# Designing an antibody against a bacterial plasmid stabilization protein

The starting design is an antibody Fv whose light chain (LC) lies across the target's helices while its heavy chain (HC) reaches an adjoining loop. The target is a bacterial plasmid stabilization system protein, or possibly one domain of it. All structures and outcomes here are computed predictions, not laboratory measurements.

Target sequence: MPAVVRPTSAACADLLAAHDWYEHQSPGLGKDFVRMADAAFAGITRQPLLFPPVHRGLRRVLLRRFPYAVYYRVDDDAIRVIAVLHTAMDLGRLGER

Starting design: VH: QVQLVQSGAEVKKPGSSVKVSCKASGGTLSNYLVSWVRQAPGQGLEWMGWIIPSDGNTNYAQKFQGRVIITADESSNTAYMELNSLKSEDTAVYYCAKQRIRRSGSYISIIYKDSNIWGQGTMVTVSS VL: DIVLTQTPLSLPVSLGDQASISCRSSQSLGPFRPLLSVHWYLQKPGQSPKLLIYKMIKRFSGVPDRFSGSGSGTDFTLKISRVEAEDLGVYFCSQETDDYKMTFGAGTKLELK

The predicted pose of the binder on its target:
């Protein structure tokens, strides 16, 4: 059975903050951002182990069209999305999660 | 803060129509979406539709399509909901609510933090 | 059509209790879509409904931090960490489509034991 992908509360806050920022720039742009995040999620669901870990079991998928990445861990049959961050962000911030 | 003031209670016979008004007080309906939601006695909330008064664009719940007409008069800052072919199950409190919007072309974005204001409700009783 | 099922329909509490209200959609809304489209309203006795939580996790202006929202997929939760008398009333979850068609859950009545 496909693994269940569950974002953490911090990842939800990340995604909503990015959505709101893009939507403020232009109505509809935030919805496009979430569409690209959902597409990345679909890719993670299909092939959760496709990309090797980048740091302490953490994996990363880049969004199309937007300079953001989805950071996730694969535990047994579960996928936890722990962050959705701008690609220029310091990876040290992920240690606090 | 802007208030929404609705017209008074109405008693109607089956088969007739009702038109409820919703007037913005202390502000304007420009750049807003106005929704209509009803609540039968002791029941939950049921969305009927919305209008964007600035361009007259509407969207209706499928259940009410063909029976509900939502309109607005920007000059008087008033939205209206008309429900036709009334039945006893249409007995409810009818609320209007508004939310600020931004748009770009055909895209509409609701801005929740600026406002979500409800009218006081209008009781419509349908009885023979 | 999306159906939202709230549980419980009635939640008797004592003041100071933690309360938890569940809202389940008939179809998966996806991992991220609920952040845009799931909201919570409170209707106090004799009053119009009022927005409480929007975009699943954000408190509306004036809403105390004892209220929090969470969830994903089909399961959404509203929690009240310490119930106060002004919290009594009926809680509704809602969801909206991209063109802002709304549906509501049937409501959960938070009431004193």

Numbering is sequential along each chain, rather than by an antibody scheme. Binder residues are marked HC or LC, and unmarked residues belong to the target.

In CDR-L1, LC Pro31, LC Phe32, LC Leu35 and LC Leu36 cover a largely nonpolar surface that includes Cys12, Leu15, Val34 and Phe41. CDR-L2 meets Leu16 and Asp20, CDR-L3 reaches Lys31, and CDR-H3 gathers around Glu23 and Pro27. Each variant is compared with the parent sequence, the best design up to that point.

## Variant 1

Could HC Arg103 to Ile, HC Ser104 to Leu and LC Tyr100 to Asp together weaken the interaction? Yes, predicted binding falls sharply.

In the parent, the two HC residues lie by Pro27 and LC Tyr100 hydrogen-bonds to Lys31. The variant has no reliable modelled pose, so the contacts offer no explanation, and no single substitution can be blamed.

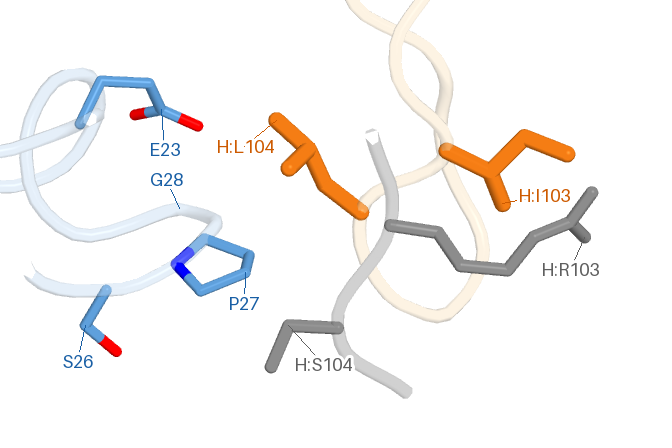
HC Arg103 to Ile and HC Ser104 to Leu near Glu23 and Pro27, with old side chains gray, new ones orange and target residues blue. Here and below, any dashes link polar atoms that lie close in one sampled model; the discussion ignores those that don't recur across predictions.

## Variant 2

Does LC Tyr100 to Phe leave binding unchanged? Yes, the prediction is about the same.

Removing the hydroxyl ends the hydrogen bond to Lys31, and LC Lys58 loses its salt bridge to Asp20. Neither seems essential. The parent stays.

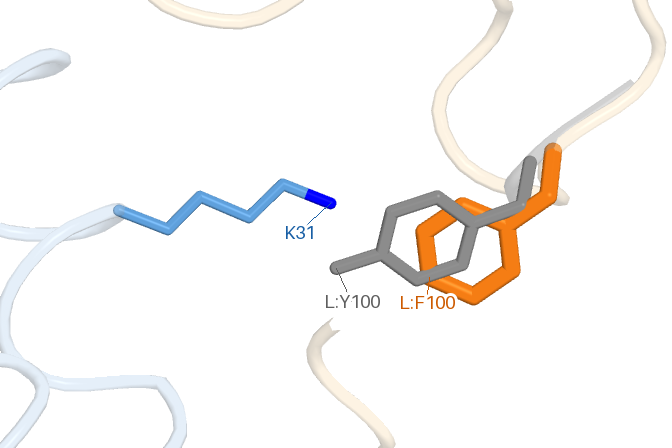
LC Tyr100 to Phe with target Lys31.

## Variant 3

Suppose LC Ile57 is changed to Met. What happens to binding? It likely improves, and this variant becomes the parent sequence.

Isoleucine in this CDR-L2 position touches only Leu16, whereas methionine also reaches Cys12 and Ala13. Its longer, flexible chain probably follows the nonpolar helix face better.

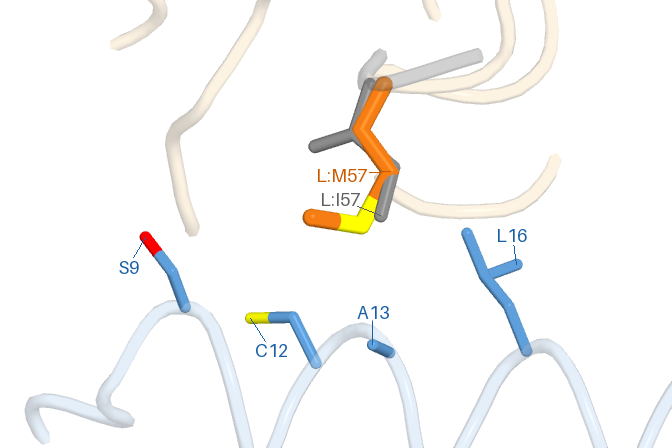
LC Ile57 to Met with target Ser9, Cys12, Ala13 and Leu16.

## Variant 4

What is the net effect of HC Ser109 to Arg? A net loss in predicted binding, so the parent stays.

Serine hydrogen-bonds to Glu23, but arginine only rests against it, forming no salt bridge. Although HC Tyr107 gains a bond to Glu23, HC Arg102 loses its backbone bonds to Glu23 and His24 and its contact with Pro27. The long side chain may disturb CDR-H3.

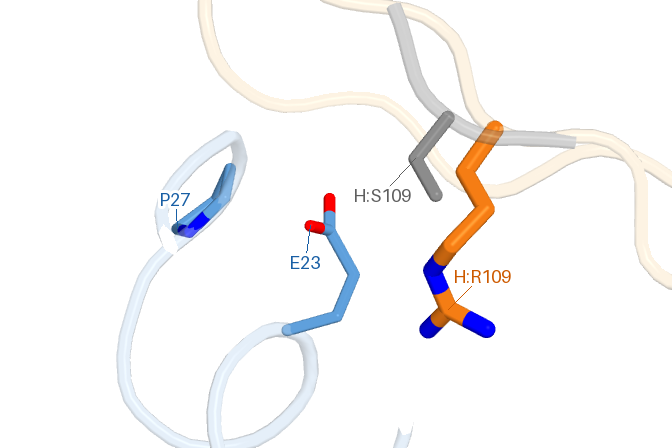
HC Ser109 to Arg with target Glu23 and Pro27.

## Variant 5

Could LC Leu36 to Phe weaken the interaction? Yes, it likely weakens it greatly, and it is dropped.

Leucine sits against His19 and Val34. The ring keeps those contacts and adds Leu15 and Leu16, but neighboring LC Leu35 loses Leu16. Crowding is a plausible cause: touching more residues need not mean fitting better.

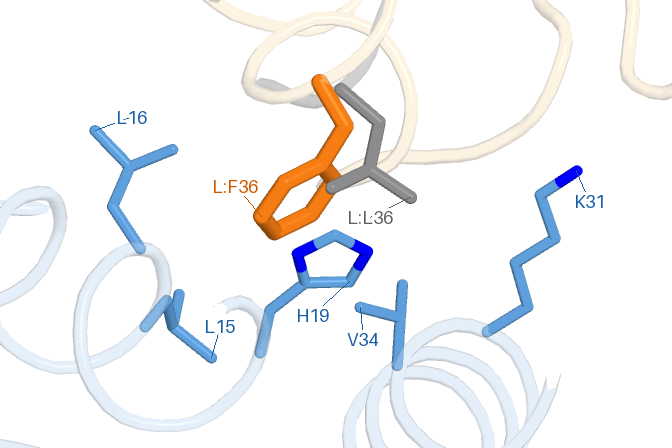
LC Leu36 to Phe with target Leu15, Leu16, His19 and Val34.

## Variant 6

Do HC Asn57 to Lys, LC Pro34 to Ala and LC Met56 to Thr leave binding unchanged? No, predicted binding rises greatly, and all three enter the parent sequence.

None of these positions, in CDR-H2, CDR-L1 and CDR-L2 respectively, steadily touches the target before or after. Elsewhere, HC Tyr107 gains packing and a hydrogen bond with Glu23, and LC Phe32 reaches Val84, while LC Leu35 leaves Leu15 and Leu16. The loops may settle differently, but no substitution can be singled out.

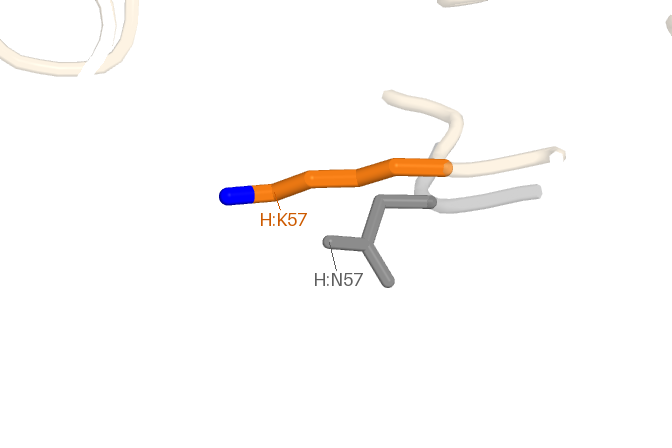
HC Asn57 to Lys, with no target residue close enough to draw.

## Variant 7

Suppose HC Ser109 to Asp, LC Arg33 to Tyr and LC Asp98 to Leu are introduced. What happens to binding? Probably little change, so the parent stays.

HC Asp109 trades a hydrogen bond to Glu23 for a salt bridge to Lys31, while sitting near Glu23's like charge. LC Leu98 gives up aspartate's bridge to Lys31. LC Tyr33 keeps the backbone bond to Asp38 and adds packing against Lys31, Val34 and Arg35. Gains and losses may cancel.

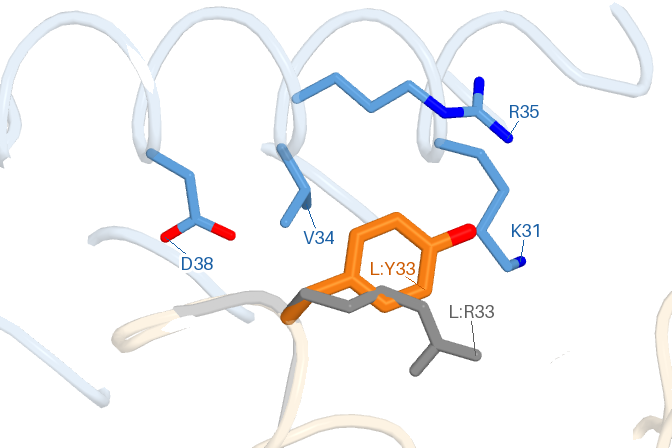
LC Arg33 to Tyr with target Lys31, Val34, Arg35 and Asp38.

## Variant 8

What is the net effect of HC Ser104 to Trp, LC Arg33 to Phe and LC Leu36 to Glu? A large predicted loss, and the set is discarded.

These positions previously met Pro27, Asp38 and the His19–Val34 patch, respectively, but no dependable pose emerges now. Placing a charge against Val34 could be costly, though the three effects cannot be separated.

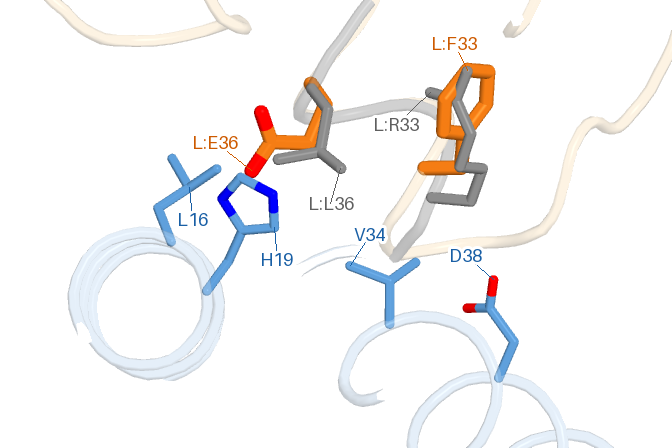
LC Leu36 to Glu and LC Arg33 to Phe with target His19, Val34 and Asp38.

## Variant 9

Could HC Ser104 to Gly weaken the interaction? Unlikely; it should stay similar, and the parent is kept.

Glycine only grazes Pro27, where serine packed. HC Tyr107's packing against Glu23 and LC Asp98's bridge to Lys31 also lapse. The serine side chain seems to contribute little.

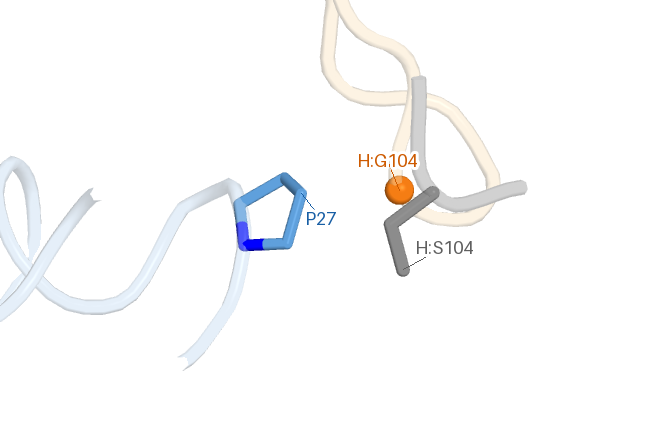
HC Ser104 to Gly with target Pro27.

## Variant 10

Do HC Tyr107 to Arg, LC Arg33 to Ser and LC Leu35 to Arg leave binding unchanged? No, predicted binding drops steeply, and none is kept.

HC Tyr107 spans Glu23, Pro27, Gly28 and Lys31. Of these, arginine retains only Gly28, bridging to Asp32 but approaching positively charged Arg35. LC Ser33 adds a hydrogen bond to Asp38, and LC Arg35 still touches Cys12, bringing charge to a nonpolar patch. Either new arginine could be responsible.

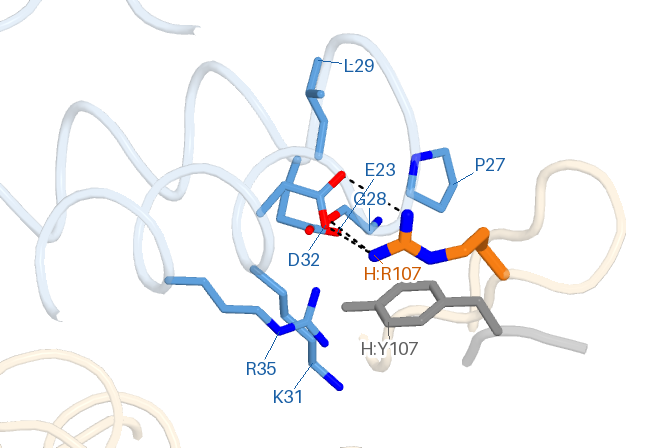
HC Tyr107 to Arg with target Glu23, Pro27, Gly28, Asp32 and Arg35.

## Variant 11

Suppose LC Met102 is changed to Tyr. What happens to binding? Probably very little, and the parent stays.

Neither side chain at this CDR-L3 position makes lasting contact with the target. LC Lys58 slips off Leu16 at no evident cost.

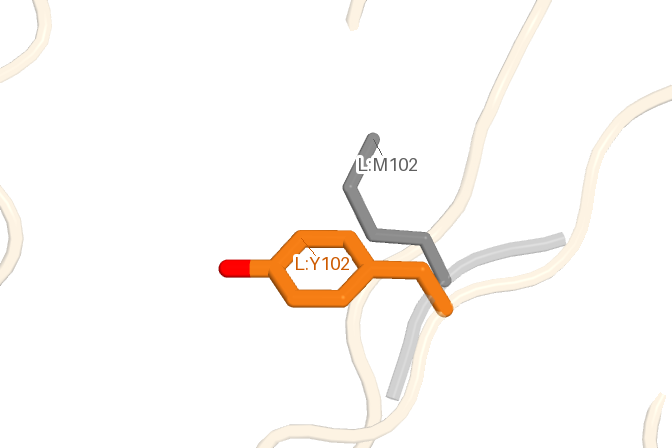
LC Met102 to Tyr, with no target residue close enough to draw.

## Variant 12

What is the net effect of HC Arg103 to Tyr? Essentially none is predicted, so the parent is kept.

Both side chains merely brush Pro27, which may explain why exchanging a charge for a ring matters little. HC Tyr107 loses its packing against Glu23.

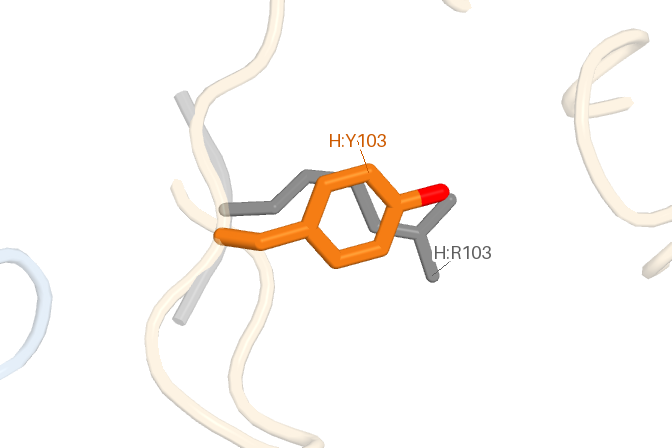
HC Arg103 to Tyr, with no target residue close enough to draw.

## Variant 13

Could LC Leu35 to Ala weaken the interaction? Yes, it likely weakens it severely, and leucine stays.

Alanine is too short to keep leucine's contact with Cys12, and LC Pro31 comes away from Asp38. Leucine may both cover the helix and brace CDR-L1, mattering more than its modest contact suggests.

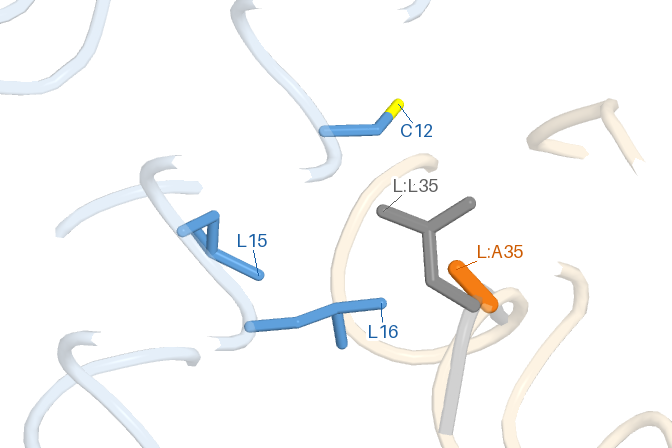
LC Leu35 to Ala with target Cys12, Leu15 and Leu16.

## Variant 14

Does LC Asp98 to Glu leave binding unchanged? Yes, the prediction hardly moves, and the parent stays.

The longer acid preserves the salt bridge to Lys31, whose flexible side chain can presumably meet either. LC Lys58 loses contact with Leu16.

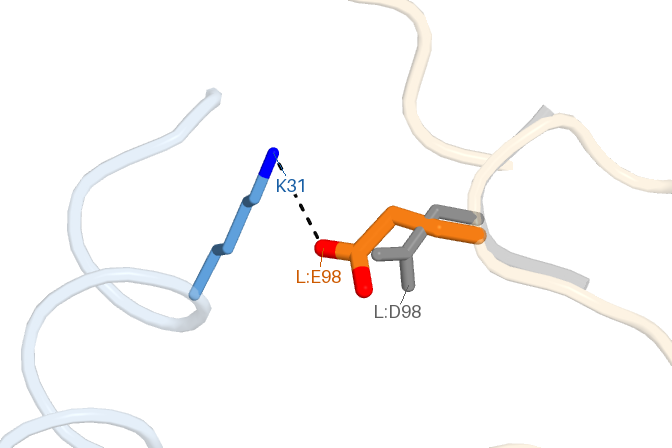
LC Asp98 to Glu with target Lys31.

## Variant 15

Suppose LC Lys58 is changed to Asn. What happens to binding? Little change is expected, so lysine remains.

Asparagine gives up the salt bridge to Asp20 and only skims Leu16, which LC Lys55 also stops packing against. LC Lys55 still pairs with Asp20, perhaps making the lost bridge redundant.

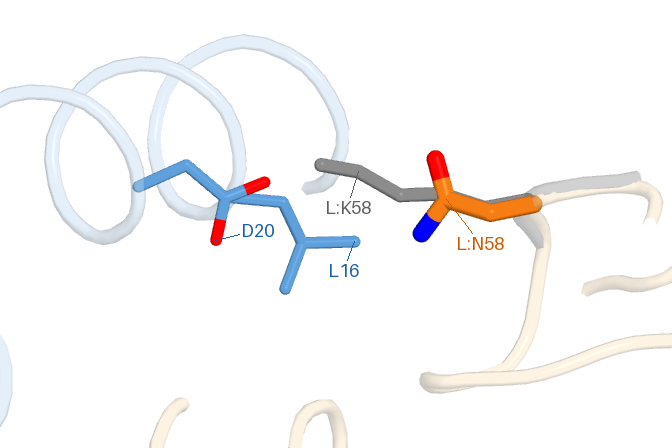
LC Lys58 to Asn with target Leu16 and Asp20.

## Variant 16

What is the net effect of HC Arg102 to Phe, LC Phe32 to Trp and LC Leu36 to Tyr? A large loss in predicted binding, and the set is dropped.

HC Phe102 still packs against His24 and Pro27 but cannot make arginine's hydrogen bonds to the target backbone, and HC Tyr107 loses Glu23 and Gly28. LC Trp32 spreads onto Ala11, Cys12 and Val81, while LC Tyr36 adds Lys31. A ring at LC position 36 echoes Variant 5, but any of the three may contribute.

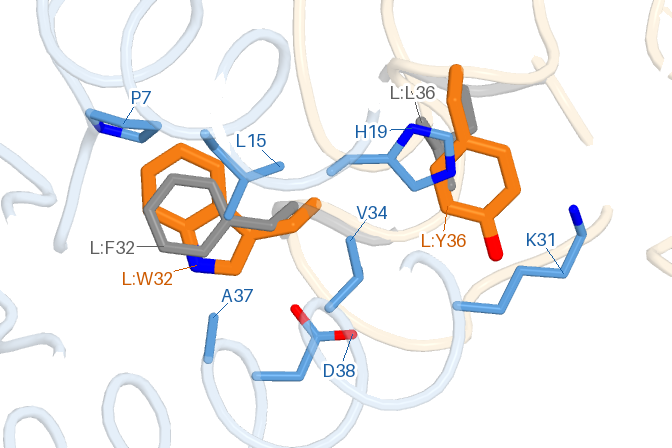
LC Phe32 to Trp and LC Leu36 to Tyr with target Pro7, Leu15, His19, Val34 and Ala37.

## The final design

The best design is Variant 6, carrying LC Ile57 to Met, HC Asn57 to Lys, LC Pro34 to Ala and LC Met56 to Thr. Its interface is modelled with confidence, and its predicted binding is far better than the starting design's.

Final sequence: VH: QVQLVQSGAEVKKPGSSVKVSCKASGGTLSNYLVSWVRQAPGQGLEWMGWIIPSDGKTNYAQKFQGRVIITADESSNTAYMELNSLKSEDTAVYYCAKQRIRRSGSYISIIYKDSNIWGQGTMVTVSS VL: DIVLTQTPLSLPVSLGDQASISCRSSQSLGPFRALLSVHWYLQKPGQSPKLLIYKTMKRFSGVPDRFSGSGSGTDFTLKISRVEAEDLGVYFCSQETDDYKMTFGAGTKLELK

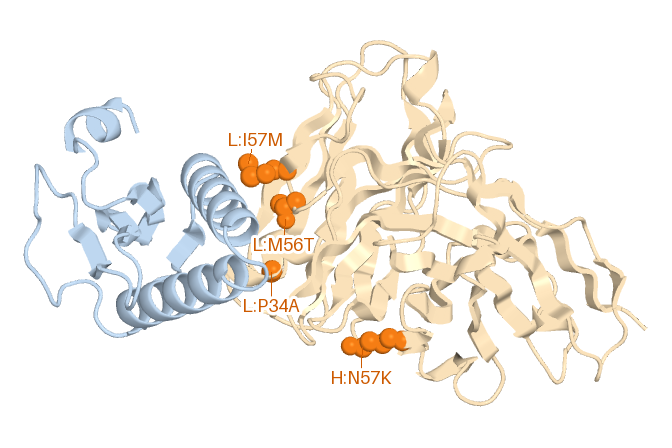
The final complex, with the target pale blue, the binder pale orange and side chains that differ from the start as orange spheres.

## What this target wants from a binder

The predictions favor well-fitted aliphatic side chains on the helices: LC Met57 along Cys12, Ala13 and Leu16, LC Leu35 on Cys12, and LC Leu36 against His19 and Val34. LC Phe32 covers the patch around Leu15 and Phe41, though it is never changed alone.

Around Glu23 and Pro27, the favored arrangement has hydrogen-bonding side chains: HC Arg102, HC Tyr107 and the small HC Ser109. Only the serine is tested by itself. The salt bridges from LC Lys58 and LC Asp98 appear dispensable, and HC positions 103 and 104 each tolerate the single substitution tried. Residues outside the interface can also matter, at least in combination.

The predictions argue against shrinking LC Leu35, putting a ring at LC position 36 or placing arginine at HC position 109, and, less certainly, against adding charge on the nonpolar helix surface.